Designing a minibinder against a coral cell adhesion molecule-like protein

A surface that mixes charged, hydroxyl-bearing and aromatic side chains across strands and loops poses an awkward chemical problem. A binder has to cover the nonpolar parts while replacing the water around any polar group it buries. A 72-residue helical minibinder faced such a site on the opioid-binding protein/cell adhesion molecule-like protein of Orbicella faveolata. All structures and binding effects described here were predicted, and none was measured.

The target sequence: MLLCKLWWFLAVSGVSVRALKLTAAEDKVSVNVRQNASLHWTFHINKGETYRILWATSTVDASGTPRMKDVLFSKTEKQATATPSSKMPPRYARRVKILPPATLFIQRVDLSDEGFYICEITTAFRAIRKAINLTVIDPPRIITQLPIELTWNEGDSKELTCSTDG

The starting binder: SLADLKFEAFLEEIVMTLIEAGENGGDLQAVARYYRGRAKEKLKKGKITDSQLFHVKALLEYVIKEIRKALQ

Predicted starting complex, target first:
Amino acid sequence: MLLCKLWWFLAVSGVSVRALKLTAAEDKVSVNVRQNASLHWTFHINKGETYRILWATSTVDASGTPRMKDVLFSKTEKQATATPSSKMPPRYARRVKILPPATLFIQRVDLSDEGFYICEITTAFRAIRKAINLTVIDPPRIITQLPIELTWNEGDSKELTCSTDG
Amino acid sequence: SLADLKFEAFLEEIVMTLIEAGENGGDLQAVARYYRGRAKEKLKKGKITDSQLFHVKALLEYVIKEIRKALQ
């Protein structure tokens, strides 16, 4: 009994020390509507480990903890490239790719793409996830005022007006 | 959380049961099939996530591999 618990502890500790790593390049990414977004992660996994990487949309609970929502892609150690999820929301179809090593690339972003995205790696010993918050900006357009042409005669008065549309 | 503590306890049970089976000449693959079945049932009941199911499967493979190495 004590020996079994010691074995479990050593196995878990060894993996933690040599360690699975996952890093988001930035916590936040901002892009304008119709631009492309690149959500960059990097990782290290010890050679020969069984693993799975997921890329997903996420929500954030009241405690600030990311919770997985819709899986977009997955990859295991047996696959050369990431595979699209069969449950990927249709709005992402043909607009999203995984670029090596672990970049989620979103083409022509829309306001509905705004939110949290996670990369999650699961091994025999642990799961680790990192979130990136994508903000999509739809900037207001500036309306150019029309030129004002002025004519007046001697003895007349005219009021000049300018208008803007916001 | 309580769910996290229960999941950790489940993983500990898996490791201990596999090691005991290995020491006693038991069928390690039968133990693995049993725990895969239990984990799938927990997923259906919403008690664990799909990621936690993958974790269980990966743990089963690793522990069995290490037990077989130790018995050589």

The starting model laid the binder's third helix across target residues Thr50 to Arg52 and Glu120 to Arg126. A script chose the substitutions, and each mutant was built from and compared with the best design so far, called the reference. Substitutions always refer to the binder.

The first mutant, F54M, replaced a phenylalanine that rested against target Tyr51, Arg52 and Thr122. The predicted verdict was much poorer binding. The mutant could not be placed reliably on the target, which suggested that a flexible thioether, though hydrophobic, could not stand in for a broad, rigid ring.

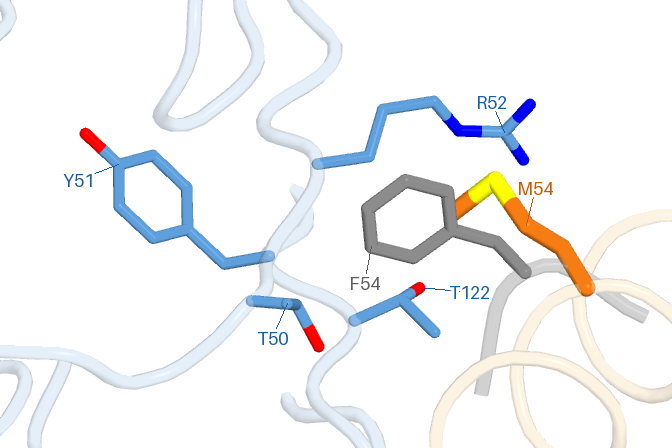
F54M beside target Thr50, Tyr51, Arg52 and Thr122, with the old side chain gray, the new one orange and target residues blue. Dashes in these pictures mark polar contacts in a single prediction; the text counts only contacts that most of the models share.

V15L lengthened a valine on the binder's first helix that had no steady contact with the target. The model said that this weakened the interface. It offered no dependable arrangement for the complex, and the contacts did not explain the loss.

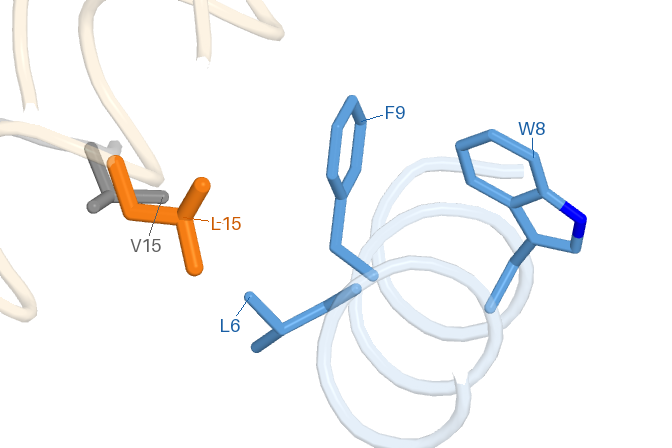
V15L with target Leu6, Trp8 and Phe9.

D50Y/F54K/Y62V removed the aspartate that formed a salt bridge with target Arg52, the ring of binder Phe54, and the tyrosine that lay against target Phe125. The computed effect on binding was strongly negative. No convincing complex emerged. Losing a charge pair and aromatic surface together was a plausible cause, but the blame could not be divided.

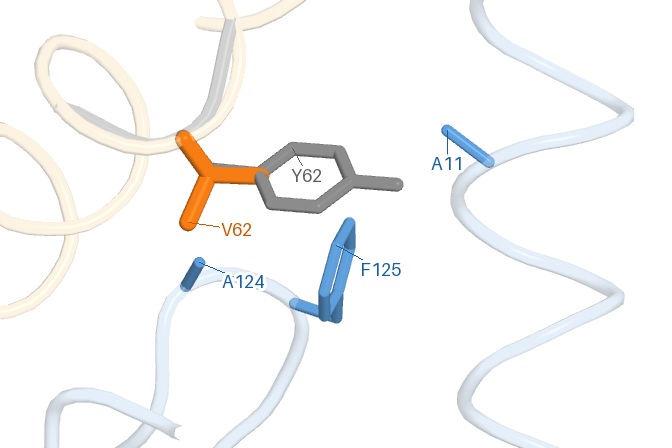
Y62V, laid onto the earlier design's pose, with target Ala11, Ala124 and Phe125.

D50G/H55N took away the same salt bridge and replaced binder His55, which touched target Thr122, Ala124, Phe125 and Arg126 and hydrogen-bonded to the Ala124 backbone. Predicted affinity stood far below that of the reference, and the binder's placement was uncertain. Glycine may have loosened the helix as well as leaving Arg52 unpaired, and asparagine may have been too short to reach the target loop.

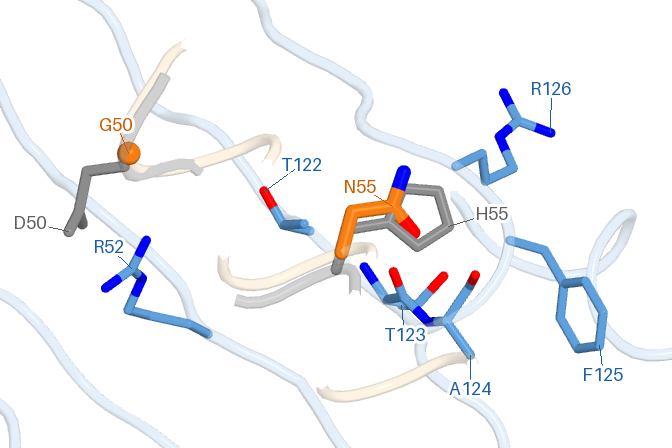
H55N and D50G with target Arg52 and Thr122 to Arg126.

S51T added a methyl group to a serine that hydrogen-bonded to target Glu120. The verdict was improved predicted binding, and this mutant became the reference. Binder Thr51 kept the hydrogen bond and also fitted against target Glu120 and Thr122, although binder His55 lost its own contact with Thr122. The likely benefit was closer packing without sacrifice of the hydroxyl.

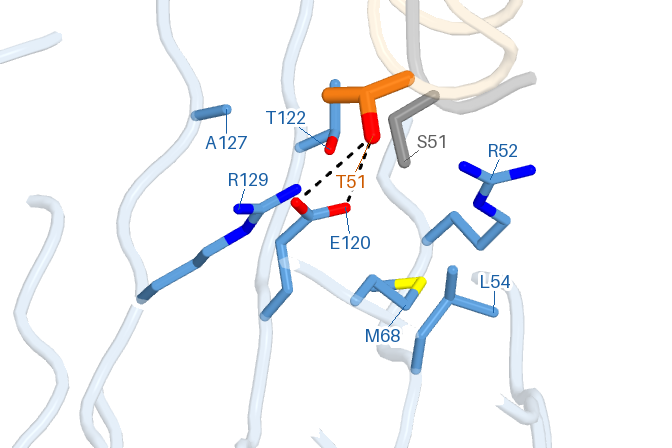
S51T with nearby target residues including Arg52, Glu120, Thr122 and Arg129.

V15T/H55R changed a valine that now touched target Leu6 and a histidine that met target Ala124 and Phe125, still bonding to the Ala124 backbone. In the model the pair greatly strengthened the interface, and both substitutions were carried forward. Binder Thr15 lay against target Phe9. Binder Arg55 stretched across target Thr122, Ala124, Phe125 and Arg126, hydrogen-bonding to the backbone of Ala124 and Phe125. Elsewhere, binder Met16 picked up target Leu2, binder Leu59 met target Ala124, and binder Tyr62 traded Ala124 for target Val12. Fuller engagement of the loop by a long polar side chain was an attractive explanation, though neither substitution was tested alone.

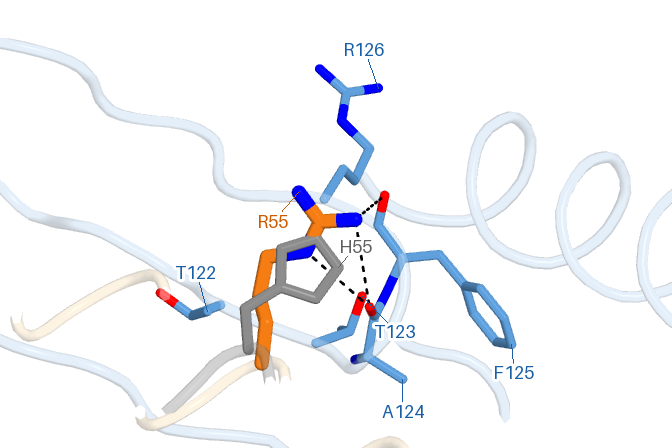
H55R beside target Thr122 to Arg126.

F54R/A58G replaced the ring beside target Tyr51, Arg52 and Thr122, along with an alanine tucked against target Thr50 and Ala124. The expected effect was heavily unfavorable, with no well-defined binding mode. The new arginine may have been repelled by target Arg52, while glycine removed a contacting methyl group and generally destabilizes helices.

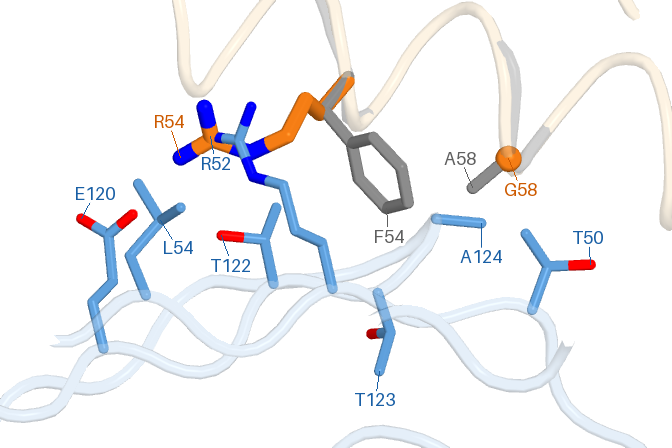
F54R and A58G, laid onto the earlier design's pose, with target residues including Thr50, Arg52, Thr122 and Ala124.

T15V/E20R/R55H reverted the threonine on target Phe9 and the arginine along the Phe125 loop, and reversed the charge of a glutamate that only grazed target Lys5. Modelled affinity fell below that of the reference. The binder shifted, its Val15 and Arg20 found no lasting partners, and its His55 held only target Ala124, through packing and a backbone hydrogen bond. This fitted an undoing of the earlier gain, although E20R could also have contributed.

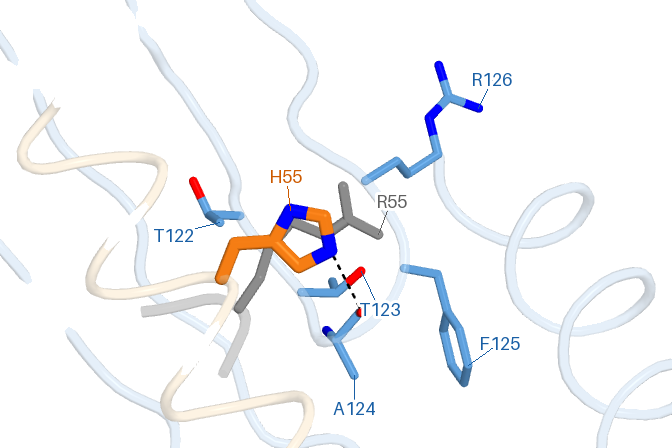
R55H beside target Thr122 to Arg126.

T15V/F54E again changed the threonine touching target Phe9, this time with the phenylalanine against target Tyr51, Arg52 and Thr122. Binding was predicted to be far worse, and the model gave no trustworthy orientation. Glutamate might have seemed a natural partner for target Arg52, but the result suggested that an opposite charge was no replacement for the ring, with T15V's share unknown.

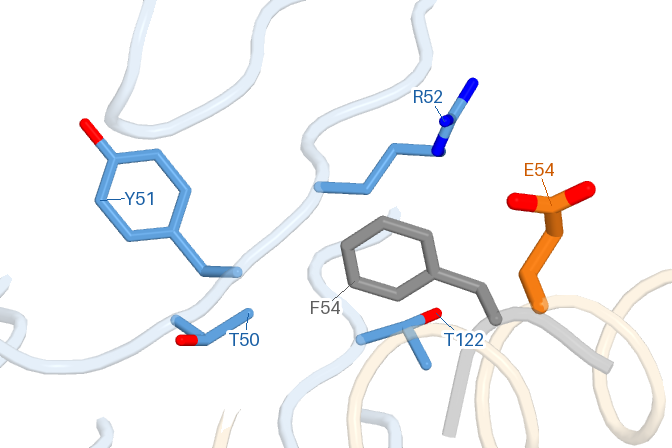
F54E with target Thr50, Tyr51, Arg52 and Thr122.

F54L/R55K kept a hydrophobic residue opposite target Arg52 and Thr122, and a positive charge where arginine had bonded to the backbone of target Ala124 and Phe125. The model indicated a severely weakened interface and did not settle on a reliable complex. These conservative-looking changes may have failed on shape, since leucine lacks a flat aromatic face and lysine lacks arginine's planar array of hydrogen-bond donors.

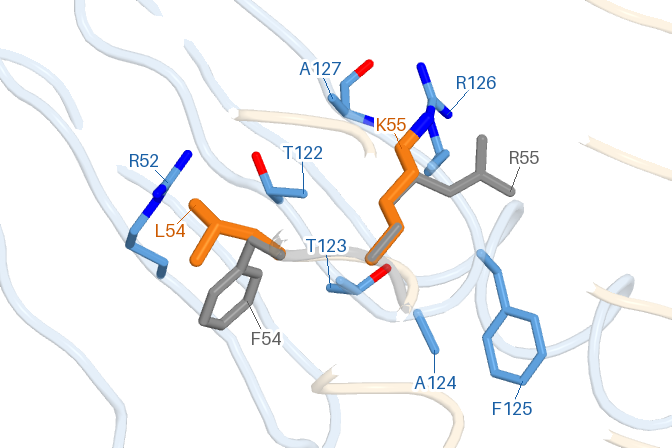
R55K and F54L, laid onto the earlier design's pose, with target Arg52 and Thr122 to Ala127.

E61K reversed a glutamate that touched and hydrogen-bonded to target Thr50, paired with target Lys78, and sat near the like charge of target Glu77. The predicted effect was about neutral, so the reference stayed. Binder Lys61 gave up those interactions and lay close to the positive Lys78, while binder Lys65 lost a hydrogen bond to the backbone of target Gly48. With both charges nearby on the target, gains and losses may have roughly cancelled.

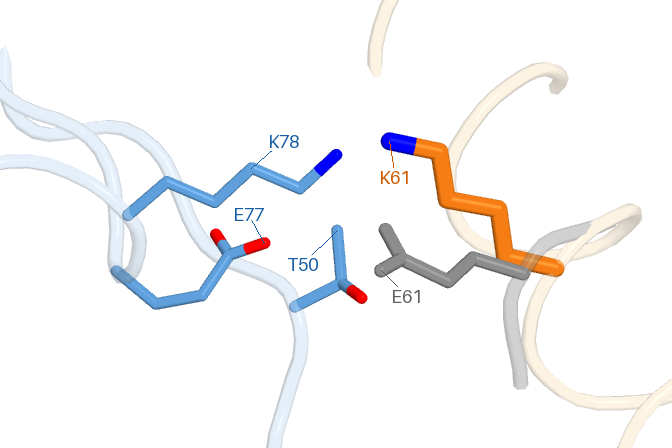
E61K with target Thr50, Glu77 and Lys78.

T15V/R55S/Y62V altered the threonine at target Phe9, the arginine spanning the target loop, and the tyrosine against target Val12 and Phe125. Computed affinity ended far beneath that of the reference. Neither new valine kept a steady contact, and binder Ser55 made only a hydrogen bond to the backbone of target Thr123. Binder Lys65 and Glu66 also let go of target Gly48 and Trp8, respectively. The smaller side chains probably left too much of the loop around Phe125 uncovered.

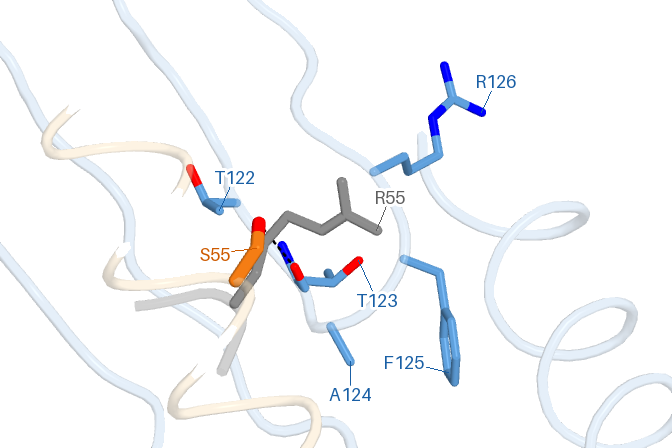
R55S beside target Thr122 to Arg126.

E12R/F54L/A58V changed a glutamate that brushed target Phe9, the ring against target Tyr51, Arg52 and Thr122, and the alanine next to target Thr50 and Ala124. The verdict was a large drop in predicted binding. Binder Arg12 had no stable partner, binder Leu54 touched target Arg52, Leu54 and Thr122 but not Tyr51, and binder Val58 met target Thr50 and Thr123. The binder moved and shed contacts from its first helix, while its Thr51 gained a hydrogen bond to target Arg129 and its Glu61 a salt bridge to target Arg52. Losing the ring while adding bulk one turn away may have reseated the helix less favorably.

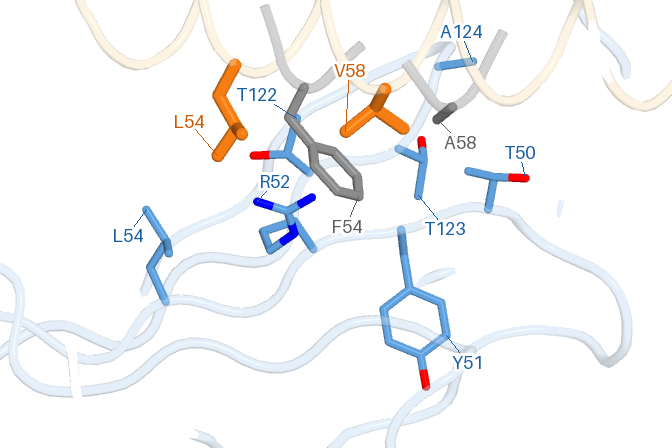
F54L and A58V with target Thr50 to Arg52, Leu54 and Thr122 to Ala124.

T15V/R55L put hydrocarbon side chains in place of the threonine on target Phe9 and the arginine bonded to the target loop. The model showed a much weaker interface, with no placement secure enough to read contacts from. Leucine's side chain cannot hydrogen-bond to backbone, which was a likely cost, though one not separable from T15V.

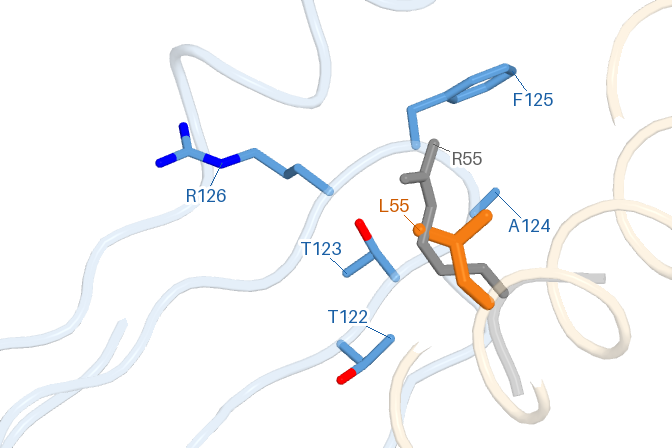
R55L beside target Thr122 to Arg126.

L11N/R55E/L59I replaced a leucine that skimmed target Ala124, reversed the charge of the arginine on the loop, and moved the branch point of another leucine that rested on Ala124. The effect on predicted binding was positive, and this mutant became the reference. Binder Glu55 lay against target Thr122, Phe125 and Arg126 and hydrogen-bonded to the backbone of Phe125 and Arg126. Binder Ile59 reached both Ala124 and Phe125, while binder Asn11 only just met Phe125.

The binder had also shifted, bringing its Ala58, Tyr62 and Val63 onto target Thr123, Ala124 and Phe125, respectively. Its Thr15, Met16 and Ile19 lost their contacts near the target's N terminus. Positive charge at position 55 was evidently not essential in the model. Arginine can donate hydrogen bonds to backbone carbonyls and glutamate can accept them from backbone amides, so reach and suitable bonding geometry probably mattered more. Closer enclosure of Phe125 may also have helped, but no single substitution could take the credit.

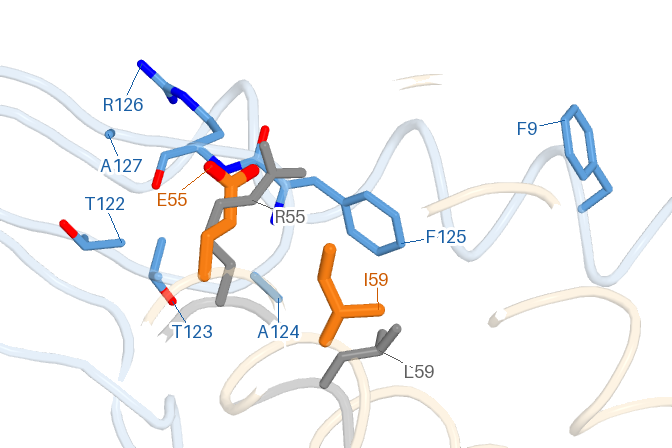
R55E and L59I with target Phe9 and Thr122 to Ala127.

E66M replaced a third-helix glutamate that had no persistent target contact in this reference. Predicted affinity stood about level, and the substitution was not kept. Binder Met66 touched target Val12, but this peripheral contact apparently added little.

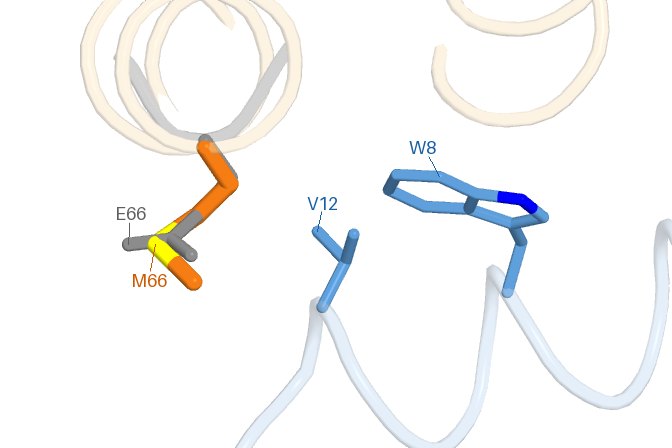
E66M with target Trp8 and Val12.

The best design overall was therefore the one carrying L11N/V15T/S51T/H55E/L59I relative to the starting binder, over which it had a large predicted advantage in binding.

Its sequence: SLADLKFEAFNEEITMTLIEAGENGGDLQAVARYYRGRAKEKLKKGKITDTQLFEVKAILEYVIKEIRKALQ

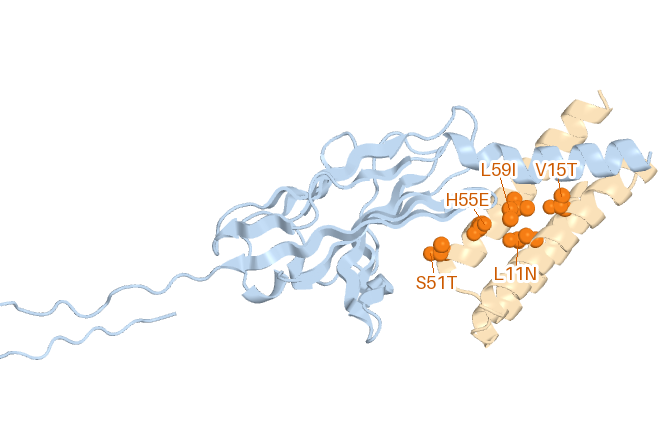
The whole final complex, with the target pale blue, the binder pale orange and side chains that differ from the start as orange spheres.

The predictions favored an interface carried by the binder's third helix. At one end, binder Asp50 paired with target Arg52, and a threonine at position 51 combined a hydrogen bond to target Glu120 with packing against Thr122. Position 54 called for phenylalanine, lying against target Thr50, Tyr51, Arg52 and Thr122. Every mutant lacking it fared far worse, although only methionine was tested alone and no other aromatic was tried. At position 55, the favored designs had arginine or glutamate bonding to the backbone of the target loop. Further along, a small Ala58 sat against target Thr50, Thr123 and Ala124, while binder Ile59, Tyr62 and Val63 supplied nonpolar surface around target Phe125.

The predictions argued against nonaromatic residues at binder position 54 and leucine at 15. On the weaker evidence of combined substitutions, they also disfavored removing binder Asp50 or Tyr62, putting glycine or valine at 58, and using asparagine, serine, leucine or lysine at 55. Reversing the charge at 61 or adding a hydrophobic contact at 66 made little predicted difference. Above all, they favored keeping the aromatic ring beside target Arg52 and fitting closely around the Phe125 loop, with hydrogen bonds to its backbone.